Supplementary Note: Substitutions in a 63-Residue Minibinder Modelled Against a Pseudomonadota Glutathione S-Transferase

The target is a glutathione S-transferase from Pseudomonadota; the sequence used may be one domain of it: MREIVTFLELYLELTVRELYPEAFFGGKVSDNVKERQLKLLTRYIPAFARLAKFSPYIAGDTFTLADCAAAVHLPLVSSCTKIIYGKDLLADLPVKDYLKTLSERPSVQKVNADRKANTELMLSRNK
The starting minibinder: SEEEEEEESSLSLEERIVLYILRFLNRLYQMFAGYSPESVEKGIEKVEKIFEKALSGILKKSQ

Modelled complex:
């Protein structure tokens, strides 16, 4: 799960960061930079797909800190690449369904997670 | 620091994601501080709308 956070931040976000000036902030990005970043993303996105589980969370069946990073970076990678290249480069990954899962609050799963977290906090405080 | 780590460990799922979003928006603001104030404001607004669309169930706090 730490590898997923590192990949999101250093490979996906850092790469699309060079596109933010034109995508969002009214600047210009040269065609050479756009071409370079596209080549990098074409390599990095399949590598990310091998790390990410999407089952249903990014690292497995349990929500982790990696999902916090994914919730921030994946929407931006999708939107930025769509704006700059005319195509969402994450379209072949189950990102939309994943983000919908994060946005929904299944009462049973949340209740169980809250119960487990509170129990663990109580036990750690008594040590 | 240590106080920030302790506060984060007590936060709910939704609060952790919101905190990450706010940290990211603050980094964007600093990153583009050399642009005109209007450009920075419009850019941050575009990014905020992306998060609202993608994560609407998490970002609706007052509903």
């Amino acid at each position: 799960m730490r590898e997923i956070v590192t990949f999101l931040e250093l490979y996906l976000e850092l790469t699309v960061r060079e596109l933010y000036p034109e995508a969002f902030f009214g600047g210009k990005v040269s065609d050479n930079v756009k071409e370079r970043q596209l080549k990098l993303l074409t390599r990095y996105i399949p590598a990310f797909a091998r790390l990410a589980k999407f089952s249903p969370y990014i690292a497995g069946d349990t929500f982790t800190l990696a999902d916090c990073a994914a919730a921030v970076h994946l929407p931006l990678v999708s939107s930025c690449t769509k704006i700059i290249y005319g195509k969402d480069l994450l379209a072949d990954l189950p990102v939309k369904d994943y983000l919908k899962t994060l946005s929904e609050r299944p009462s049973v799963q949340k209740v169980n997670a809250d119960r487990k977290a509170n129990t663990e906090l109580m036990l750690s405080r008594n040590k | 620091s240590e106080e920030e780590e302790e506060e984060e460990s007590s936060l709910s799922l939704e609060e952790r994601i919101v905190l990450y979003i706010l940290r990211f928006l603050n980094r964007l603001y600093q990153m583009f501080a050399g642009y005109s104030p209007e450009s920075v404001e419009k850019g941050i607004e575009k990014v905020e709308k992306i998060f609202e669309k993608a994560l609407s169930g998490i970002l609706k706090k007052s509903q």
Every structure and every statement about binding below comes from computation; nothing was measured.

Round 1. The reference was the starting design, and the substitution was L13P, near the start of the binder's helix 2. L13 had lain against the target's F63. The variant was a better predicted binder and became the new reference. P13 kept the contact with F63 and added one with the target's R105, while the neighbouring binder residues E14 and E15 gained contacts around P106 and V108 as the pose shifted. Proline is well tolerated in the first turn of a helix, which may be why the change was accommodated here.

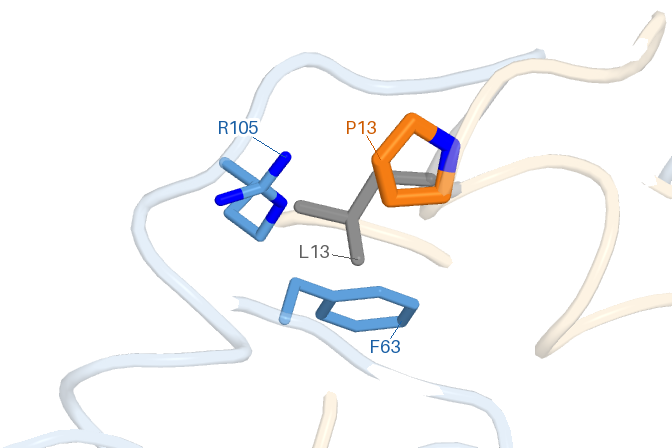
Close-up of L13P with the target's F63 and R105, the old binder laid onto the new pose; the old side chain is gray, the new one orange and the target's residues blue. Here and below, any dashes link polar atoms that lie close in one sampled model; only those that persist from model to model count as bonds in the text.

Round 2. L55N was made on the reference carrying P13. L55 sits in the loop after helix 3, where its side chain rested on the target's A71 and L102. The substitution was expected to hurt, and the reference stood. N55 formed hydrogen bonds with S103, through its backbone, and with N112, but no longer touched A71 or L102. A likely reason is that a polar amide is a poor substitute for a greasy side chain beside those two nonpolar residues, even when it finds new hydrogen bonds.

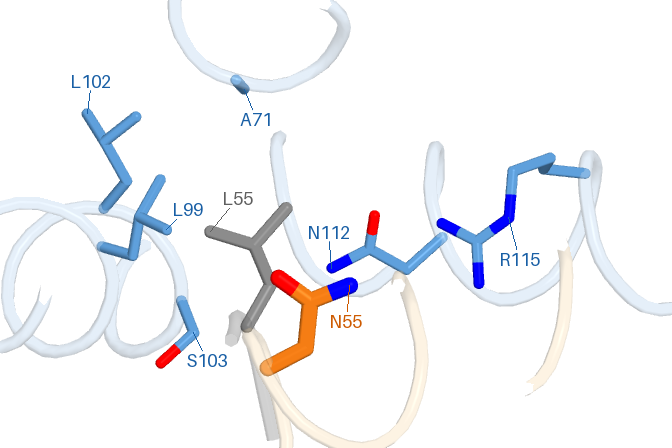
Close-up of L55N with the target's A71, L99, L102, S103, N112 and R115.

Round 3. Three substitutions were made together at the end of helix 3 and in the loop that follows: A54Y, L55Y and G57V. In the reference, A54 touched the target's P75, L55 touched A71 and L102, and G57 made backbone hydrogen bonds to S103. The triple variant was a much poorer predicted binder, so the reference was kept. The prediction did not settle on a trustworthy placement, so no new contacts can be read from it. All three side chains grew, and crowding is a plausible cause, though the round cannot say which of them mattered most.

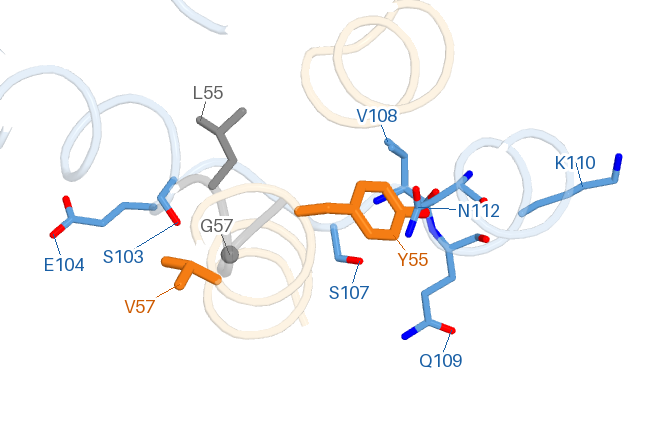
Close-up of L55Y and G57V with the target's S103, E104, S107, V108, Q109, K110 and N112, the variant laid onto the earlier design's pose.

Round 4. L55F tested position 55 alone, again replacing a leucine that lay on the target's A71 and L102. This was a poorer predicted binder than the reference, which was retained. F55 kept both contacts and added S103, yet elsewhere the binder's E15 and V18 lost their contacts with V108, and V18 also let go of N112. The ring is bulkier than leucine, and making room for it may have cost those contacts along helix 2.

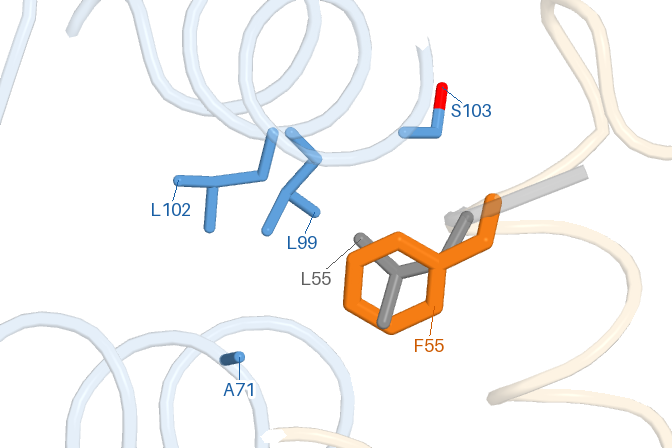
Close-up of L55F with the target's A71, L99, L102 and S103.

Round 5. P13Y, F24N and Y35W were combined. P13 had touched the target's F63 and R105; F24, in the middle of helix 2, had lain among Y20, V72, H73 and L76; Y35, in the loop between helices 2 and 3, had touched F25. The modelled interface deteriorated badly, and the reference was unchanged. Y13 gained a side-chain hydrogen bond to the target's backbone and W35 reached P21 and G27 as well as F25, but N24 held on to V72 only, and the salt bridge between the binder's E14 and the target's R105 was lost. Asparagine is small and polar for a largely nonpolar site, a probable contributor, though the three effects cannot be separated.

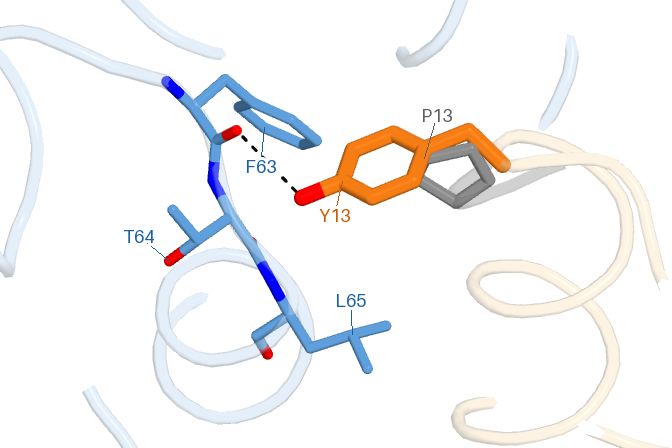
Close-up of P13Y with the target's F63, T64 and L65, the old binder laid onto the new pose.

Round 6. The set was V18A, F32G and E48G. On helix 2, V18 had touched the target's V108, V111, N112 and R115, and F32 had packed against Y20, P21 and F25; on helix 3, E48 had formed a salt bridge with R115 and touched T119. Together these substitutions were expected to hurt severely, and the reference remained in place. A18 reached only V111, G32 merely grazed F25, and G48 was left with a backbone hydrogen bond to R115. Each replacement removed side-chain surface or charge from the interface, which probably explains the decline as a whole without ranking the three.

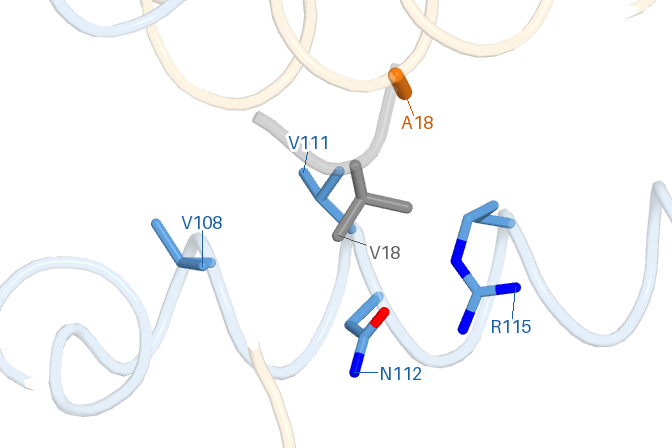
Close-up of V18A with the target's V108, V111, N112 and R115.

Round 7. F32E changed position 32 alone, near the end of helix 2, where the phenylalanine ring had rested against the target's Y20, P21 and F25. It was a much poorer predicted binder, and the reference did not change. E32 touched only F25, and on the far side of the interface the binder's V18 lost V108 and N112. The likely reason is that a negative charge is poorly matched to a patch made of two aromatic residues and a proline.

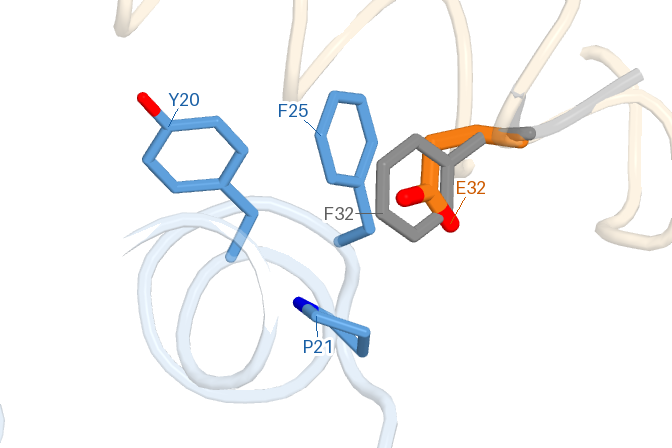
Close-up of F32E with the target's Y20, P21 and F25.

Round 8. E8R, L25F and P37E were introduced together. E8, on helix 1, had only brushed the target's L65; L25, on helix 2, had made slight contact with R115, T119 and M122; P37, at helix 3, had touched nothing consistently. Even so, the modelled interface deteriorated sharply, and the reference was carried on. F25 settled against R115, R8 found no lasting partner, and E37 came only lightly near N126 and K127. The binder's E14 also lost its salt bridge with the target's R105. These local changes look too small to account for so large a drop, and its cause stays open.

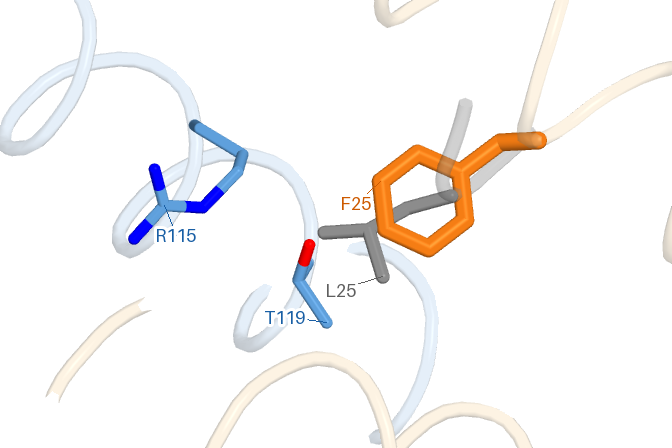
Close-up of L25F with the target's R115 and T119.

Round 9. The substitutions were V18R, F32Y and L59N. V18 had lain against the target's V108, V111, N112 and R115, F32 against Y20, P21 and F25, and L59, in the C-terminal loop, had offered a backbone hydrogen bond to N112. Predicted binding was far weaker, leaving the reference as it was. R18 formed a salt bridge with the target's D114 but kept only V111 from the earlier set; Y32 lost Y20; N59 had no steady contact. One possible factor is the positive charge of R18 arriving in the neighbourhood of the target's R115, although all three positions changed at once.

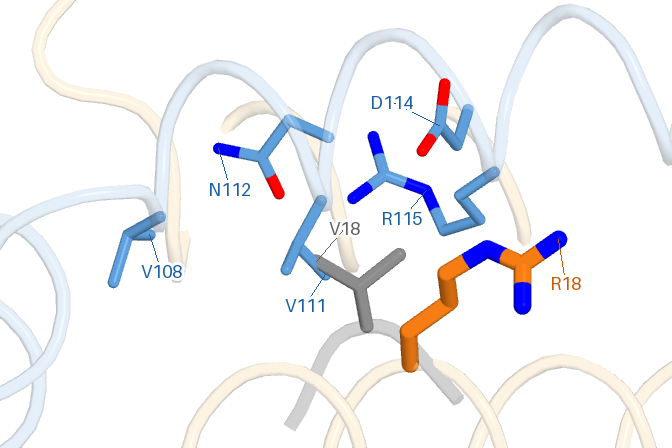
Close-up of V18R with the target's V108, V111, N112, D114 and R115.

Round 10. N26L, L55Q and L59M were made as a set. N26, on helix 2, had slight contact with the target's N118 and M122; L55 had rested on A71 and L102; L59 had made its backbone hydrogen bond to N112. The variant was a much poorer predicted binder, and the reference held. Q55 hydrogen-bonded to S103, through its backbone, and to N112, while leaving A71 and L102; L26 lost its light contacts, and M59 just reached K96. The pose also shifted, freeing the binder's P13 from F63 and R105. The polar side chain at 55 probably contributed, since it gave up a nonpolar site, but its share is unknown.

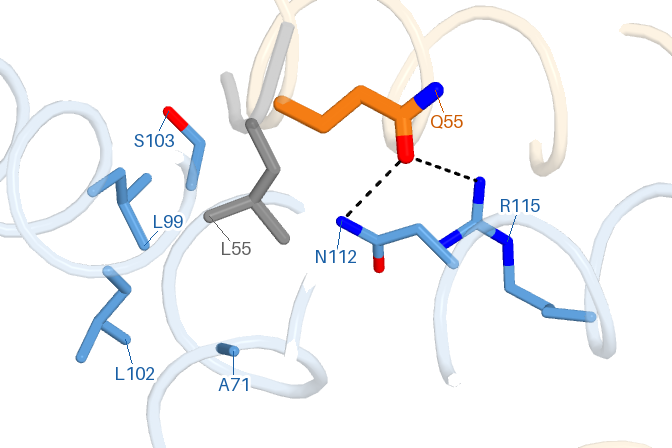
Close-up of L55Q with the target's A71, L99, L102, S103, N112 and R115.

Round 11. E5Y was a single substitution on helix 1, at a residue with no steady contact with the target. Predicted binding was essentially level with the reference, and the substitution was not carried forward. Y5 made no steady contact either. With nothing gained or lost at the site itself, a neutral outcome is unsurprising.

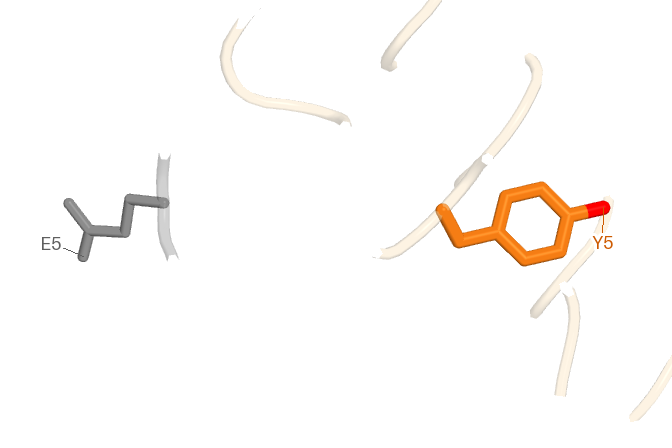
Close-up of E5Y, the old binder laid onto the new pose, with no target residue close enough to be drawn.

Round 12. L25K acted alone on helix 2, where L25 had made only slight contact with the target's R115, T119 and M122. The two designs were expected to bind about equally well, so the reference stayed. K25 had no steady contact, and the pose moved somewhat, with the binder's E15 losing V108 and V111 while L55 gained L99. The leucine had little contact to forfeit, which may be why a charged residue was tolerated.

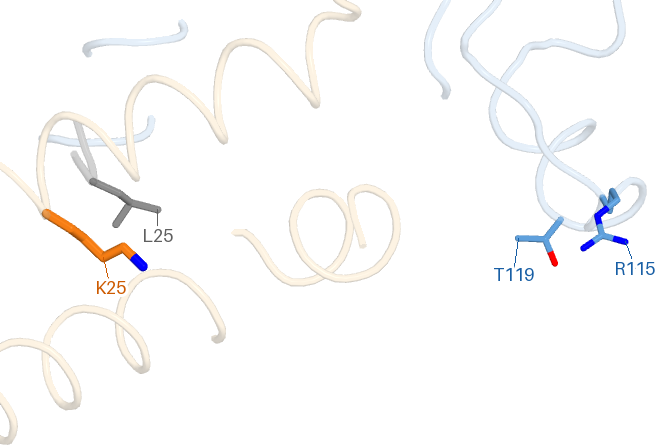
Close-up of L25K with the target's R115 and T119.

Round 13. F24L, F32W and K42L were combined. F24 had packed among the target's Y20, V72, H73 and L76, F32 against Y20, P21 and F25, and K42, on helix 3, had only skimmed F24 of the target. The result was a much poorer predicted binder, and the reference was retained. L24 kept V72 and L76 but lost Y20 and H73, W32 kept all three of its partners, and L42 still did no more than skim F24. Leucine has no aromatic ring to set against Y20 and H73, a possible part of the loss; the larger ring at 32 may also have mattered.

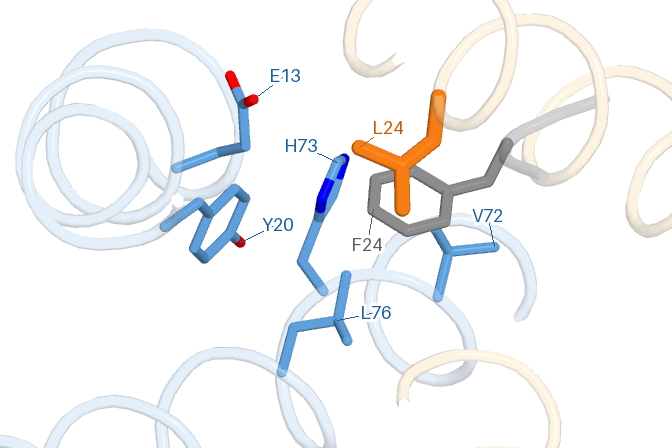
Close-up of F24L with the target's E13, Y20, V72, H73 and L76.

Round 14. A33Y, F51M and L55I were made together. A33, in the loop after helix 2, had no steady contact; F51, on helix 3, had lain on the target's V72 and L76; L55 had rested on A71 and L102. The modelled interface improved, and all three substitutions passed into the new reference. Y33 still touched nothing steadily, M51 kept V72 alone, and I55 made light contact with A71, L99, L102 and S103. Elsewhere the binder's Y20 gained hydrogen bonds to the target's E9 and H73. The bond to E9 had also appeared in poorer variants, so it cannot explain the gain by itself, and the contacts do not show which substitution helped.

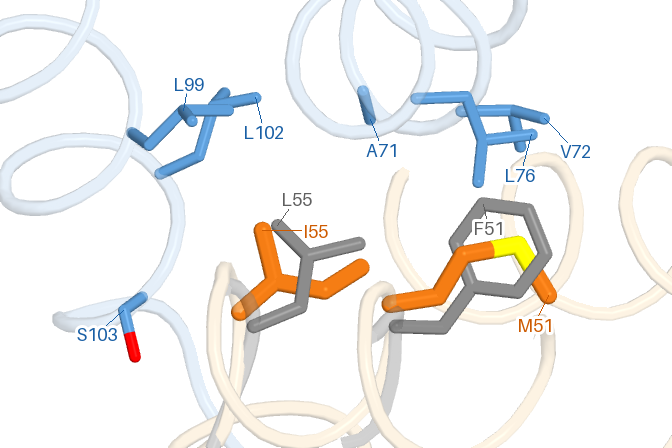
Close-up of L55I and F51M with the target's A71, V72, L76, L99, L102 and S103.

Round 15. Against this new reference, M51W was tried alone on helix 3, where M51 had touched the target's V72. It was expected to hurt badly, and the reference was kept. W51 actually made more local contacts, with V72, P75 and L76, and its side chain hydrogen-bonded to the backbone of V72. Yet the pose shifted, and on helix 2 E14 lost P106, I17 lost A71 and V18 lost N112. The size of tryptophan may have pushed the helices away from their earlier fit.

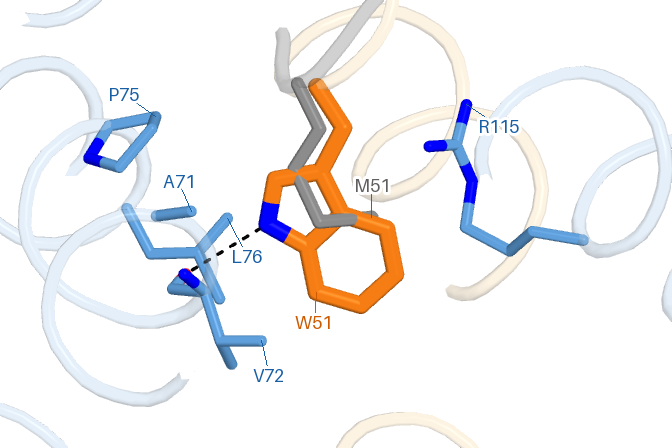
Close-up of M51W with the target's A71, V72, P75, L76 and R115.

Round 16. E14R, V18D and I21Q all fell on helix 2. E14 had touched the target's R105, P106 and V108 and formed a salt bridge with R105; V18 had lain on V111, N112 and R115; I21 had touched R115. The variant was a far poorer predicted binder, with no change to the reference. R14 moved to V111, D18 barely met that same residue, and Q21 stayed on R115. Reversing the charge at 14 sets a positive side chain against the positive R105, a likely part of the damage alongside the charge placed at 18.

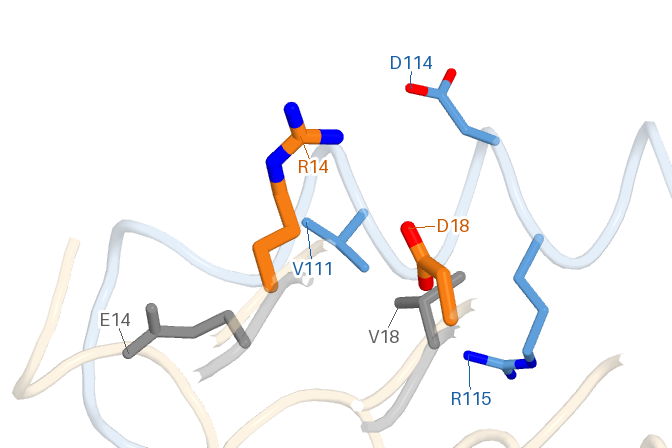
Close-up of E14R and V18D with the target's V111, D114 and R115, the old binder laid onto the new pose.

Round 17. E15A, N26Y and E48H were made at once. E15 and N26, on helix 2, had touched the target's V111 and M122 respectively, and E48, on helix 3, had held a salt bridge with R115. Predicted binding fell steeply, and the reference stood. None of the three new side chains kept a steady contact, and the binder's E14 also lost its salt bridge with R105. Losing negative charge opposite the target's arginines is a reasonable explanation in part, though the round does not isolate it.

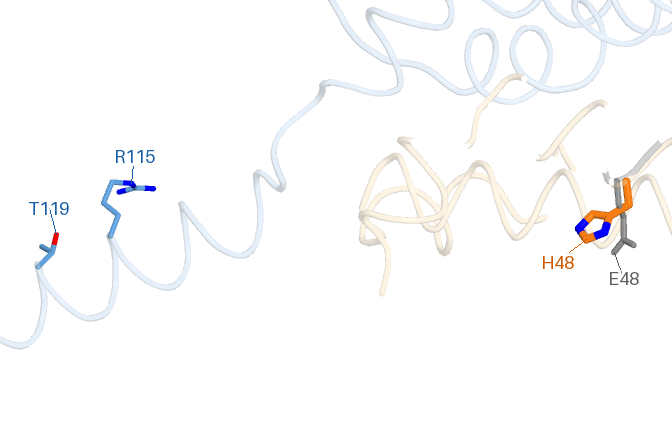
Close-up of E48H with the target's R115 and T119.

Round 18. R16Q was a single substitution on helix 2, where R16 had made light contact with the target's F63, T64, L65 and C68. It was a poorer predicted binder, so the reference was not replaced. Q16 grazed only F63 and C68. At a distance, the binder's R27 lost its salt bridge with the target's E13 and I58 lost a backbone hydrogen bond with V108, while E48 gained a hydrogen bond to T119. Glutamine is shorter than arginine, which fits the reduced local contact; the distant losses are not explained by it.

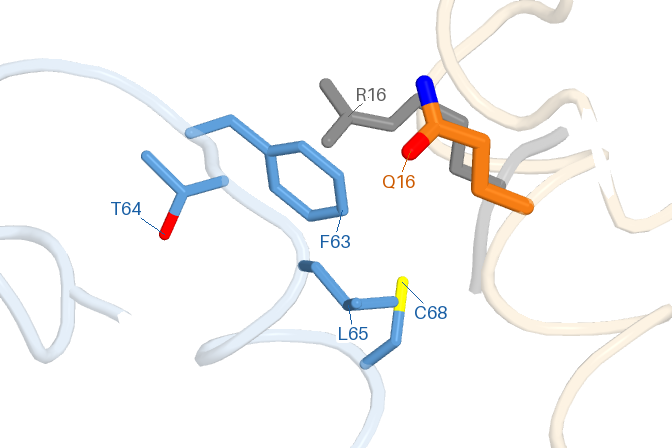
Close-up of R16Q with the target's F63, T64, L65 and C68.

Round 19. I44L, I55F and S56T were combined. I44, on helix 3, had packed on the target's F25 and L123; I55 had made light contact with A71, L99, L102 and S103; S56, in the same loop, had given a backbone hydrogen bond to S103. The modelled interface deteriorated greatly, and the reference was again kept. L44 preserved both its contacts and F55 rested on A71 and L102, but T56 lost the backbone hydrogen bond and only brushed S103 and N112. Added bulk in the loop may have disturbed it, although the contribution of each substitution is unresolved.

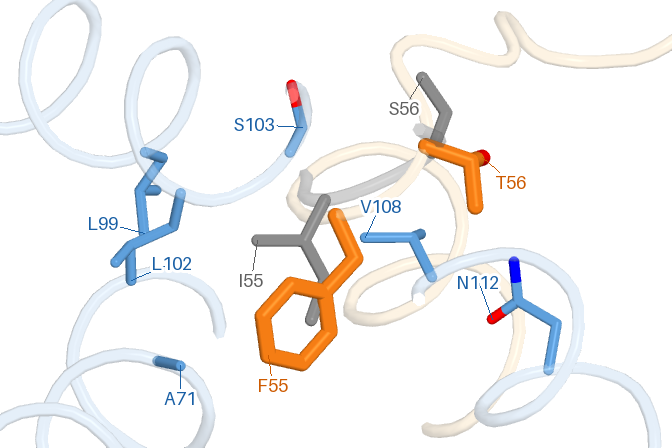
Close-up of I55F and S56T with the target's A71, L99, L102, S103, V108 and N112.

The best design overall was therefore the reference from round 14, which differs from the starting design by L13P, A33Y, F51M and L55I and was a better predicted binder than it.
The final minibinder: SEEEEEEESSLSPEERIVLYILRFLNRLYQMFYGYSPESVEKGIEKVEKIMEKAISGILKKSQ

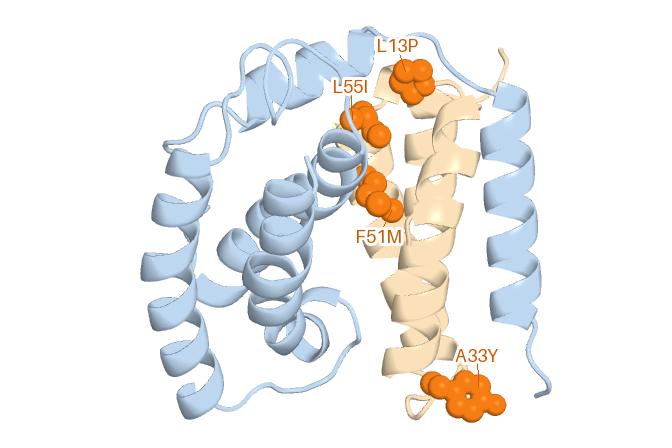
The whole final complex, target pale blue and binder pale orange, with the side chains that differ from the start as orange spheres.

The predictions favor a binder that lays helices 2 and 3 on this target with nonpolar side chains at the centre and negative charge facing its arginines. Position 32 has the clearest requirement: phenylalanine against the target's Y20, P21 and F25. Glutamate alone was strongly disfavored there, and sets containing glycine, tyrosine or tryptophan also fared badly. Phenylalanine at 24, among V72, H73 and L76, is favored more tentatively, because asparagine and leucine were tried only in company. The same caution applies to valine at 18, where alanine, arginine and aspartate each belonged to a failing set.

At 55, beside A71 and L102, a modest aliphatic side chain is favored. Asparagine and phenylalanine were each poorer alone, and isoleucine came in with an improved set. At 51, methionine is favored over tryptophan, but its advantage over phenylalanine was never isolated. Proline at 13 was better than leucine in a direct comparison, and arginine at 16 better than glutamine.

Glutamates at 14 and 48 form salt bridges with the target's R105 and R115, and the sets that removed or reversed those charges did poorly, so keeping them is the safer course. Positions 5 and 25 tolerated single substitutions and offer more freedom, although phenylalanine at 25 appeared in a poor set. What the predictions advise against is charge on the aromatic patch, polar groups beside A71 and L102, and excess bulk at 51 and 55, where new local contacts did not make up for losses elsewhere.